The target is a pyridoxamine 5'-phosphate oxidase family protein from Streptosporangiales, and the sequence used here may represent a single domain.

Target sequence: MSPQSPASPVSRELSRDEGLRFLGNVSFGRIVFISRAMPALRLVSHAMDDDALLVGLPYDSAIASLLSQVTRVVYEADLMDAATRLGWSVVLTGRAGLVEDPRELMRARRSLRPLPGERIDVVMRIRPELVTGFDIRAAGAPG

The site lies mostly on β-strands, where nonpolar side chains sit among charged ones. The binder is a 70-residue miniprotein that meets this surface with two helices.

Starting binder: MEDRDRDPISDFSLRAILEAIADLFGIDDLDDFDDFLDSFLESQEQEFGSHHPDYRDVVEEFREEYRRRR

Modelled complex:
């Protein structure tokens, strides 16, 4: 029996479209934004809506600051298997805006799956500007 | 001394976030950038607790690398 690993994992950079598809495979991630010159990072639920990302957020002072100005944000989500060390990570940057249309809000709330203890008081739409990511797979694995 | 292998996948995710933040917000002033990284580290620890126990190490490595790029 060979104790050597069968092959080293391979890392591949994701295209924009691939990154957006991978984001659709999970339901939460991390949003990072600047609130009054201070960074804020929040673990939030998300759902894909075409090319855009819908994010649920509680209403508090940091979120109020975000809503009061046009703000670019960073969003990251990933799915990594700790045992195999295989998986993917996607980081996107984009412009965040409040979802105000009641029909859109209703659909968003049905799509979002809140984390334990999470309040979804508002929904933000993030329109991606840059999407980057990587996918680590076992060598020779089918795509 | 630290002797266990780092989890390169977790480090890649955190580093990708830090790269995106640096690029998006245009943090070119070294003093402002250092303050930002300190604030980010604090925010990360508060939000995720010890989910990624080596956040400080990754942030410090990123800080040193970014200073060299200037």
């Amino acid at each position: 029996m060979s104790p050597q690993s069968p092959a080293s994992p391979v890392s591949r950079e994701l295209s924009r479209d691939e990154g957006l598809r991978f984001l659709g495979n999970v339901s939460f991630g991390r949003i990072v934004f600047i609130s009054r010159a201070m960074p804020a990072l929040r673990l939030v639920s998300h759902a894909m809506d075409d090319d855009a990302l819908l994010v649920g957020l509680p209403y508090d002072s940091a979120i109020a600051s975000l809503l009061s100005q046009v703000t670019r944000v960073v969003y990251e989500a990933d799915l990594m298997d700790a045992a195999t060390r295989l998986g993917w990570s996607v980081v996107l940057t984009g412009r965040a805006g409040l979802v105000e249309d009641p029909r859109e809000l209703m659909r968003a709330r049905r799509s979002l799956r809140p984390l334990p203890g999470e309040r979804i008081d508002v929904v933000m739409r993030i329109r991606p500007e840059l999407v980057t990511g990587f996918d680590i797979r076992a060598a020779g694995a089918p795509g | 001394m630290e002797d266990r292998d780092r989890d390169p996948i977790s480090d890649f995710s955190l580093r990708a976030i830090l790269e995106a933040i640096a690029d998006l917000f245009g943090i070119d002033d070294l003093d402002d950038f250092d303050d930002f990284l300190d604030s980010f580290l604090e925010s990360q620890e508060q939000e995720f607790g010890s989910h990624h126990p080596d956040y400080r190490d990754v942030v410090e490595e990123f800080r040193e690398e970014y200073r060299r790029r200037r």

At the outset, the binder's first helix sets F12, I17, A20, I21, L24 and F25 against the target's V32, I34, R72, V73, V74, E76, T93 and F134. Its second helix brings F36, F40 and E47 to the target's I34, P39, L41 and R42. All structures, and every verdict on whether binding rises or falls, come from computation and have not been checked by experiment. Each design mutates the best binder so far, called the parent, and is compared with it.

The first design, E47M, replaces a second-helix glutamate that lies against target R42. The mutation is predicted to be tolerated, and the parent stays. Methionine finds no lasting partner, which suggests that the original contact contributes little in this setting.

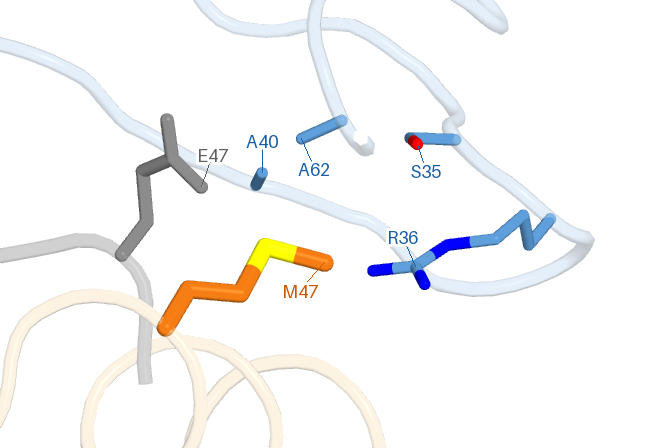
E47M near target S35, R36, A40 and A62, with the old binder laid onto the new pose; in close-ups the old side chain is gray, the new one orange and target residues blue. In every panel, a dashed line is a polar contact in that particular model; the text counts only contacts that most of the models share.

F25N/F36Q exchanges two phenylalanines for amides. Both touch target I34, and binder F36 also covers target P39. The design ranks worse, with no reliable placement on the target. Polar amides are probably poor cover for this nonpolar patch, although the two mutations cannot be judged separately.

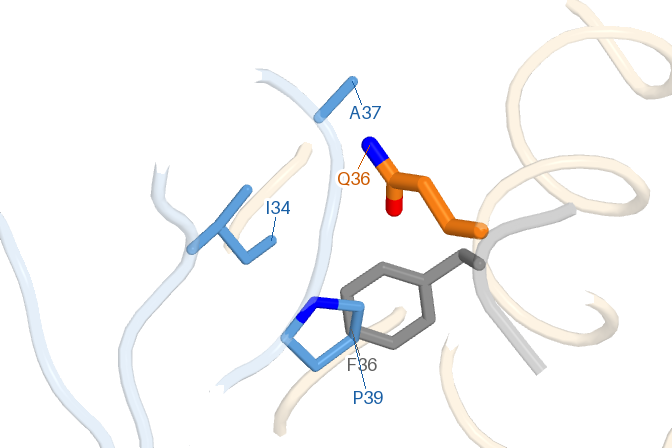
F36Q with target I34, A37 and P39.

D7E/F25Q lengthens an aspartate in the binder's N-terminal loop, which has no persistent contact, and again removes the ring beside target I34. The predicted effect is neutral, so neither mutation is kept. Binder E7 remains unengaged, while Q25 still meets target I34 and binder I21 joins it there. The ring at 25 appears dispensable, which casts suspicion on F36Q in the previous design.

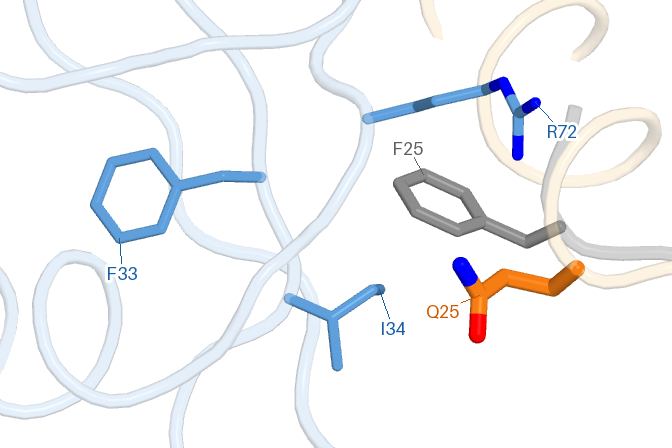
F25Q with target F33, I34 and R72.

E47P puts proline in place of the glutamate next to target R42. It ranks level with the parent and is set aside. Proline makes no stable contact and tends to disrupt helices, so this part of the binder seems to carry little load at present.

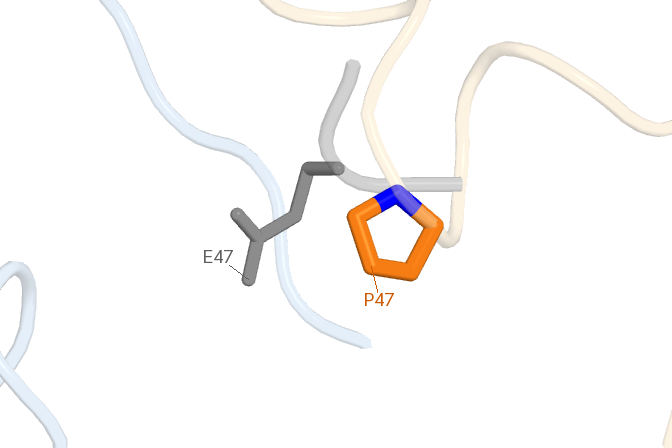
E47P, with the old binder laid onto the new pose and no target residue near enough to draw.

S13L/S39F enlarges a serine in each helix. Binder S13 grazes target E76, D78 and S89, and binder S39 grazes target M38 and P39. This design comes out behind in the prediction, and its docking is uncertain. Either site may lack room, and leucine cannot hydrogen-bond to the neighbouring carboxylates.

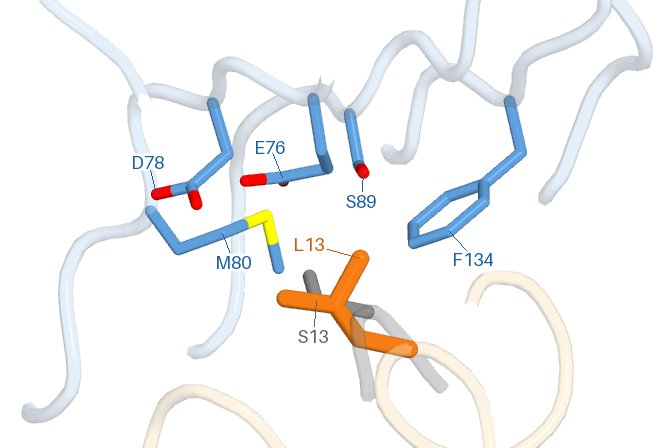
S13L with target E76, D78, M80, S89 and F134.

S13K/S43F/Q44R changes the same first-helix serine, along with binder S43, which brushes target P39 and A40, and binder Q44, which brushes target L41. The combination is predicted to be damaging and yields no dependable binding geometry. Lysine might seem a match for the acidic surroundings of position 13, but its length could be an obstacle. Either accompanying mutation could also be responsible.

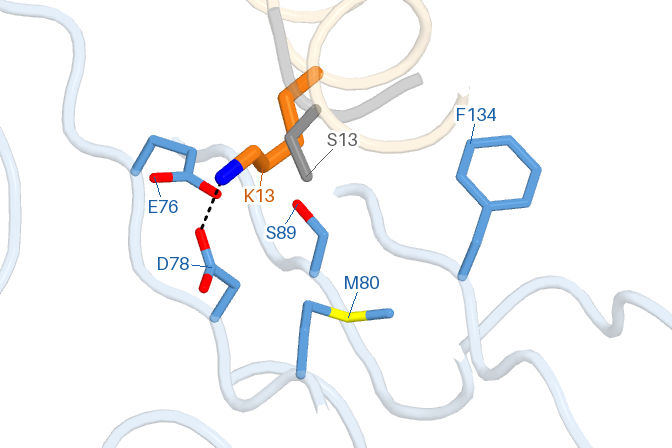
S13K with target E76, D78, M80, S89 and F134.

D7Y places an aromatic ring at the loop position where aspartate has no regular partner. The mutant is predicted to bind more tightly and becomes the parent. The tyrosine settles against target F28, L43 and L115, and its backbone hydrogen-bonds to target R30. Binder D11 also gains a salt bridge with target R85. The ring probably buries a nonpolar patch that neither aspartate nor glutamate suits, turning the loop into an anchor.

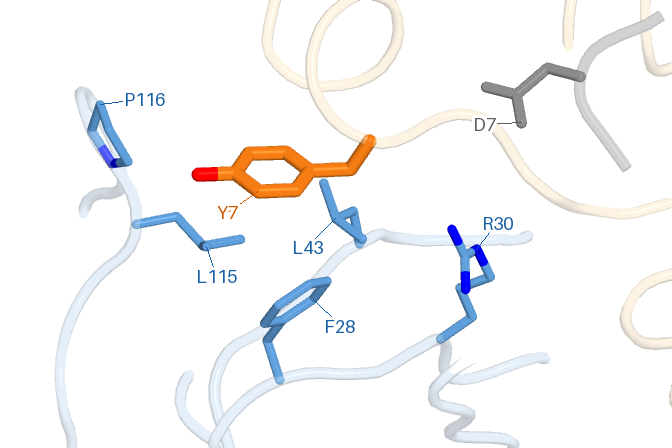
D7Y with target F28, R30, L43, L115 and P116, the old binder laid onto the new pose.

I17L reshapes a first-helix side chain that rests on target E76. It is predicted to be tolerated but is not adopted. Leucine turns to target V32 and V74, and binder I9, S13 and L24 pick up contacts, while binder F12 loses target I136. The packing seems to be redistributed without net gain.

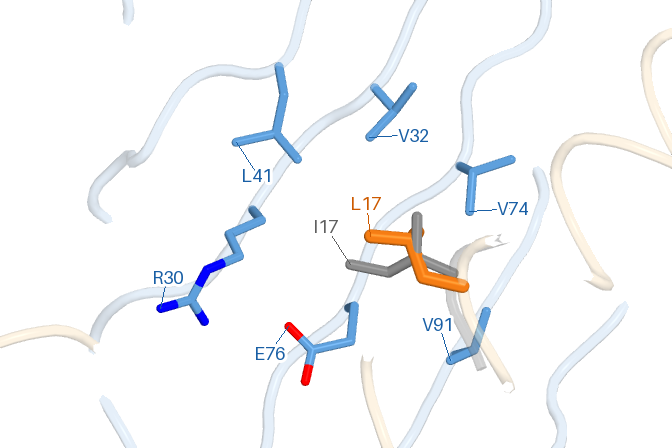
I17L with target R30, V32, L41, V74, E76 and V91.

I9P/A16P introduces prolines at a loop residue touching target R30 and a helical residue touching target V91. The ranking is essentially unchanged, and the parent stands. Both prolines keep those partners. A hydrogen bond to target D78 passes from binder S13 to the backbone of binder S10, and binder S43 gains one to the backbone of target L41. Any benefit from a stiffer loop may be offset by a strained helix.

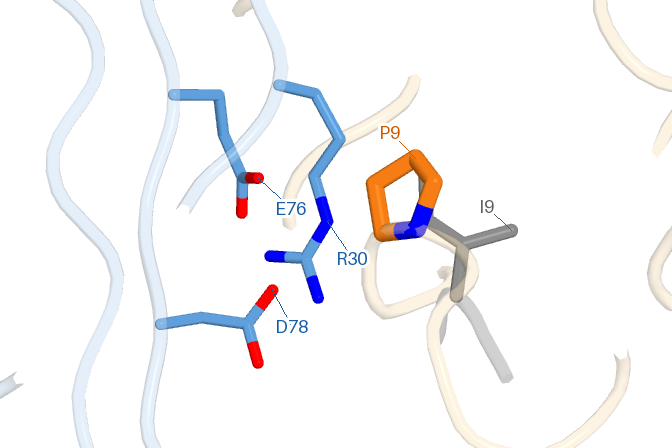
I9P with target R30, E76 and D78.

R6N/E47G alters a loop arginine that skims target P116 and a glutamate that, in this parent, has no consistent contact. The design comes out even and is not retained. Neither new residue engages the target, so there was probably little to lose.

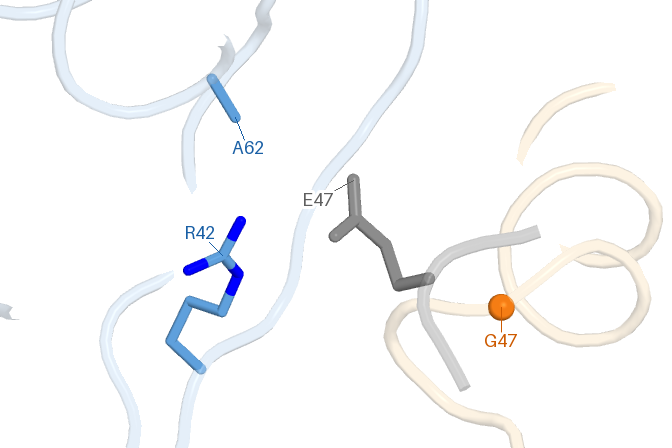
E47G with target R42 and A62.

A20Q/S39W adds bulk where binder A20 meets target V74 and binder S39 meets target P39. It ranks worse, and the complex can no longer be modelled with assurance. Small residues at such close approaches probably let the helices lie flat. This is the second setback involving an aromatic residue at 39, though neither design isolates it.

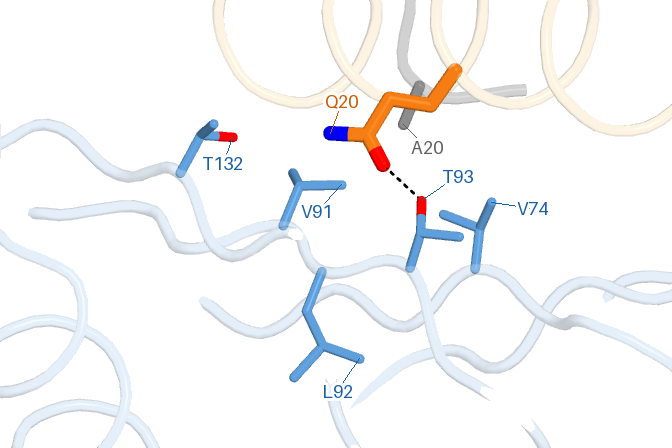
A20Q with target V74, V91, L92, T93 and T132.

D11P removes the first-helix aspartate paired with target R85. The mutant is predicted to bind more weakly and is dropped. Proline makes no sustained contact. The lost salt bridge may matter in this parent, or proline may distort the backbone near the start of the helix.

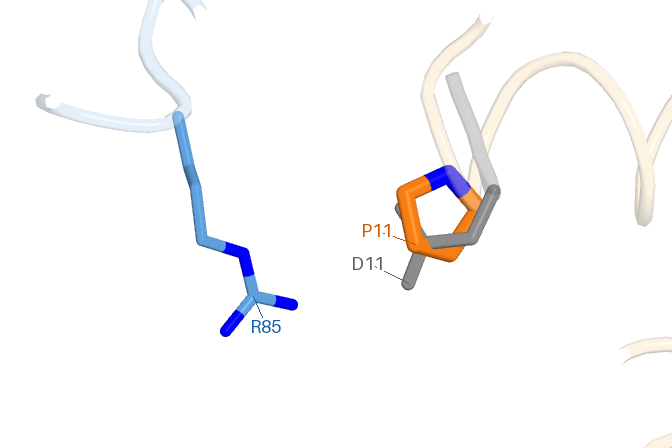
D11P with target R85.

F12A/S43E/Q44L trims the ring lying on target F134 and I136, and changes two second-helix residues that only just reach target P39 and L41. The set is predicted to be advantageous and is carried forward. Binder A12 still touches target F134. Binder E43 lies along target A40 and L41 and forms a salt bridge with target R42, binder E47 gains target L41, and binder L44 remains marginal. The new charge pair is a plausible contributor, but the credit cannot be divided. The bridge from binder D11 to target R85 disappears, so it is evidently not essential.

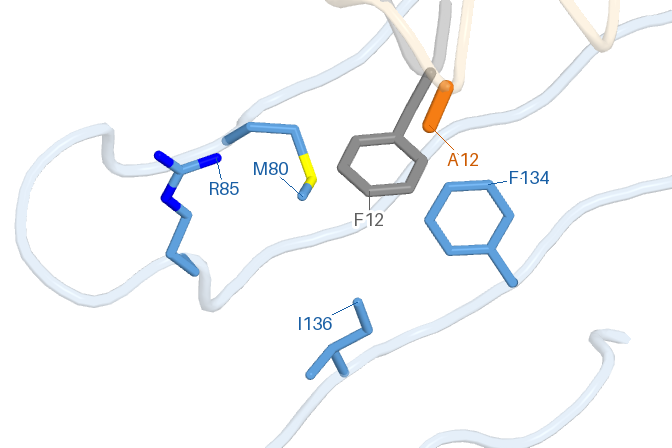
F12A with target M80, R85, F134 and I136.

I9P/I21V revisits the loop residue on target R30 and shortens the first-helix isoleucine on target V32. The pair comes out ahead in the prediction and gives the next parent. Binder P9 keeps its partner, and V21 touches both V32 and V74 of the target. Binder S10 now hydrogen-bonds to target D78 through backbone and side chain, and binder S13 moves against it too, although binder E43 loses target L41. The backbone bond appears in both designs containing I9P, hinting that proline organizes the loop, while valine may let the helix sit closer.

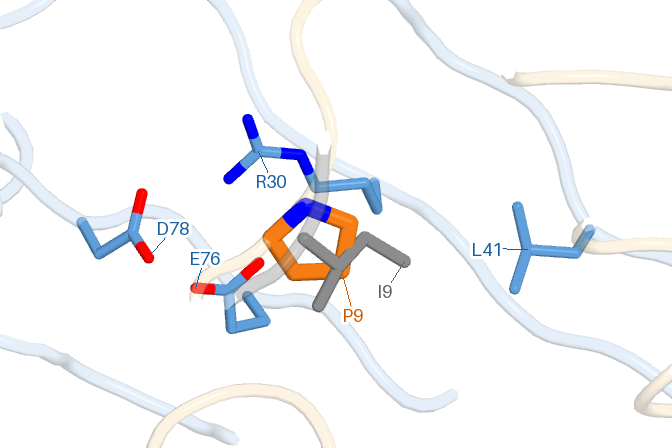
I9P with target R30, L41, E76 and D78.

M1Y/E47S changes the terminal methionine, which lightly touches target P116 and G117, and binder E47, which by now spans target L41, R42 and L43 and hydrogen-bonds to the backbone of the last. The design ranks worse and is discarded. The tyrosine finds no partner, and the serine hardly reaches target L41. Position 47 was indifferent to substitution earlier but probably matters now that it is engaged, although M1Y may share the cost.

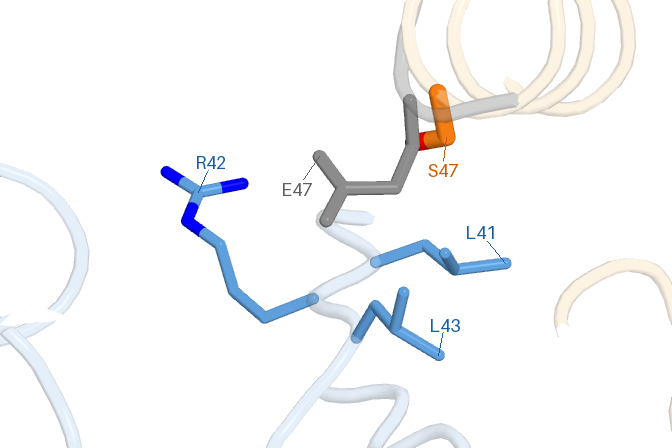
E47S with target L41, R42 and L43.

S10D/L24Y/F48M changes three contacting residues. Binder S10 bonds to target D78 and touches target M80, binder L24 covers target R72, V73, V74 and T93, and binder F48 rests on target L41 and L43. The combination is predicted to be tolerated, leaving the parent in place. Binder Y24 keeps the leucine's partners and adds hydrogen bonds to target R72, G94 and E129, while M48 meets target R30 and L43. Binder D10, however, loses the bonds to target D78, as might be expected between like charges, and binder S13 loses packing nearby. Gains and losses may cancel.

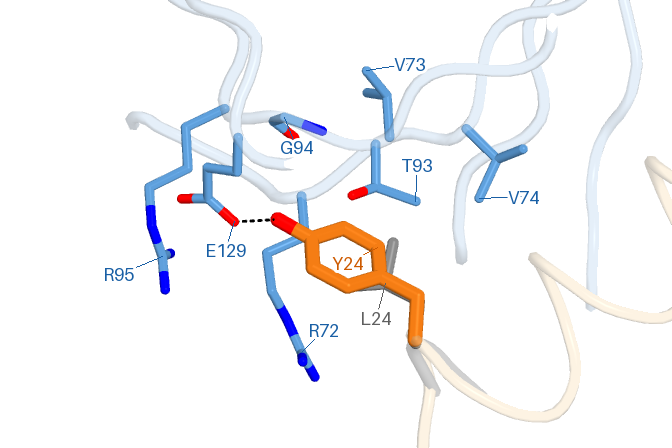
L24Y with target R72, V73, V74, T93, G94, R95 and E129.

E2R/P8M/I17L replaces an unengaged loop glutamate, a proline whose backbone bonds to target R30, and the isoleucine on target E76. This design is predicted to bind more tightly and takes over as parent. Binder R2 and M8 only graze target P116 and R30, respectively, whereas L17 spans target V32, V74 and E76. Binder F25 and S39 gain contacts as S13, A20 and L24 lose some. Leucine may fit better beside the shortened binder V21, but I17L alone was neutral earlier, and the contacts do not settle the cause.

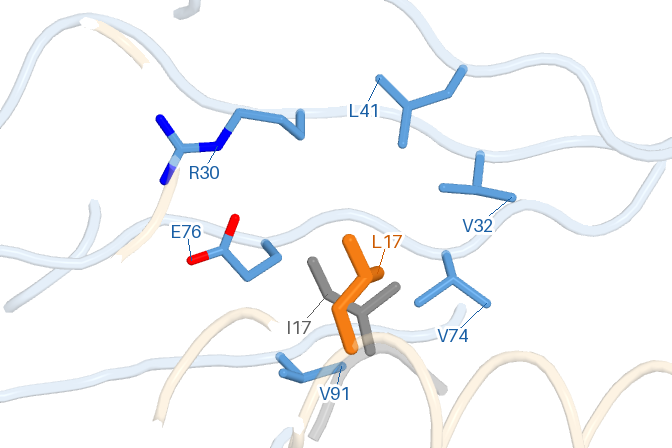
I17L with target R30, V32, L41, V74, E76 and V91.

F25A/S39A puts alanine in place of the ring on target F33 and I34 and the serine on target M38 and P39. It ranks better and is kept. Binder A39 holds the same partners, while A25 scarcely touches target I34. Binder L24 takes up target I34 and V73 at the expense of T93, binder A20 regains target V74, and binder E47 loses its hydrogen bond. Removing the ring may let the first helix settle, and alanine suits both a helix and the nonpolar surface facing position 39.

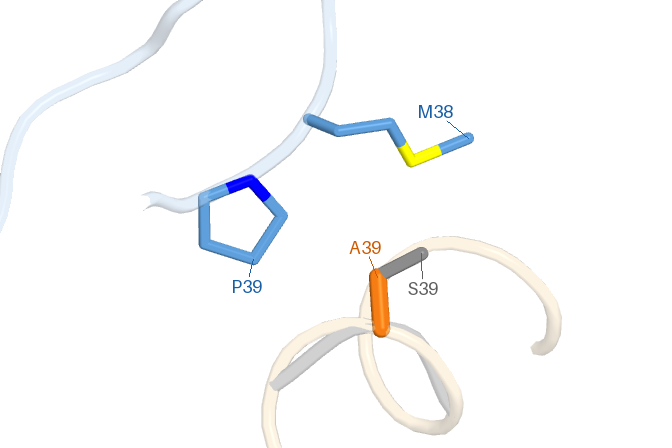
S39A with target M38 and P39.

This last design is the best overall. It carries E2R/D7Y/P8M/I9P/F12A/I17L/I21V/F25A/S39A/S43E/Q44L, ranks far better than the starting binder, and has a confidently predicted interface.

Final binder: MRDRDRYMPSDASLRALLEAVADLAGIDDLDDFDDFLDAFLEELEQEFGSHHPDYRDVVEEFREEYRRRR

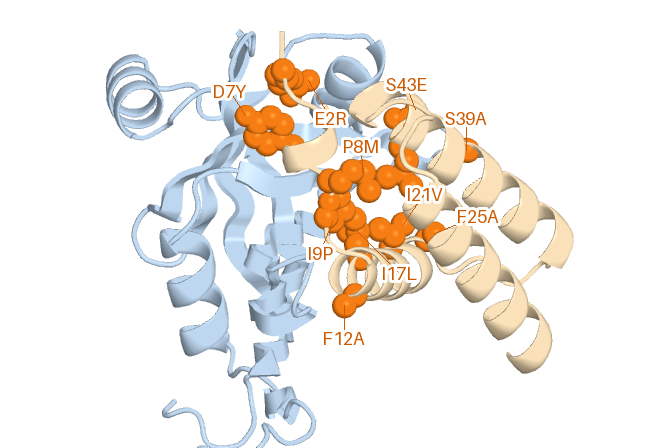
The final complex, with the target pale blue, the binder pale orange and side chains that differ from the start as orange spheres.

For this target, the predictions favor an anchored loop followed by two close-fitting helices. The clearest preference, and the only gain traced to a single mutation, is for tyrosine at binder position 7, against target F28, L43 and L115. Proline at binder 9 lies on target R30, and serines at binder 10 and 13 supply small hydrogen-bonding groups for target E76, D78 and S89. Along the first helix, the favored pattern is compact and aliphatic: binder L17, A20, V21 and L24 cover target V32, I34 and V74, and alanine suffices at binder 12 and 25.

On the second helix, the best-ranked design keeps binder F36, A39, F40, L44 and F48 over the nonpolar stretch that includes target I34, M38, P39, L41 and L43, with glutamates at binder 43 and 47 beside target R42. The predictions disfavor proline at binder 11. On the weaker evidence of combined mutations, they also argue against bulky residues at binder 13, 20 and 39, a polar replacement for binder F36, and shortening binder E47 once it has engaged the target.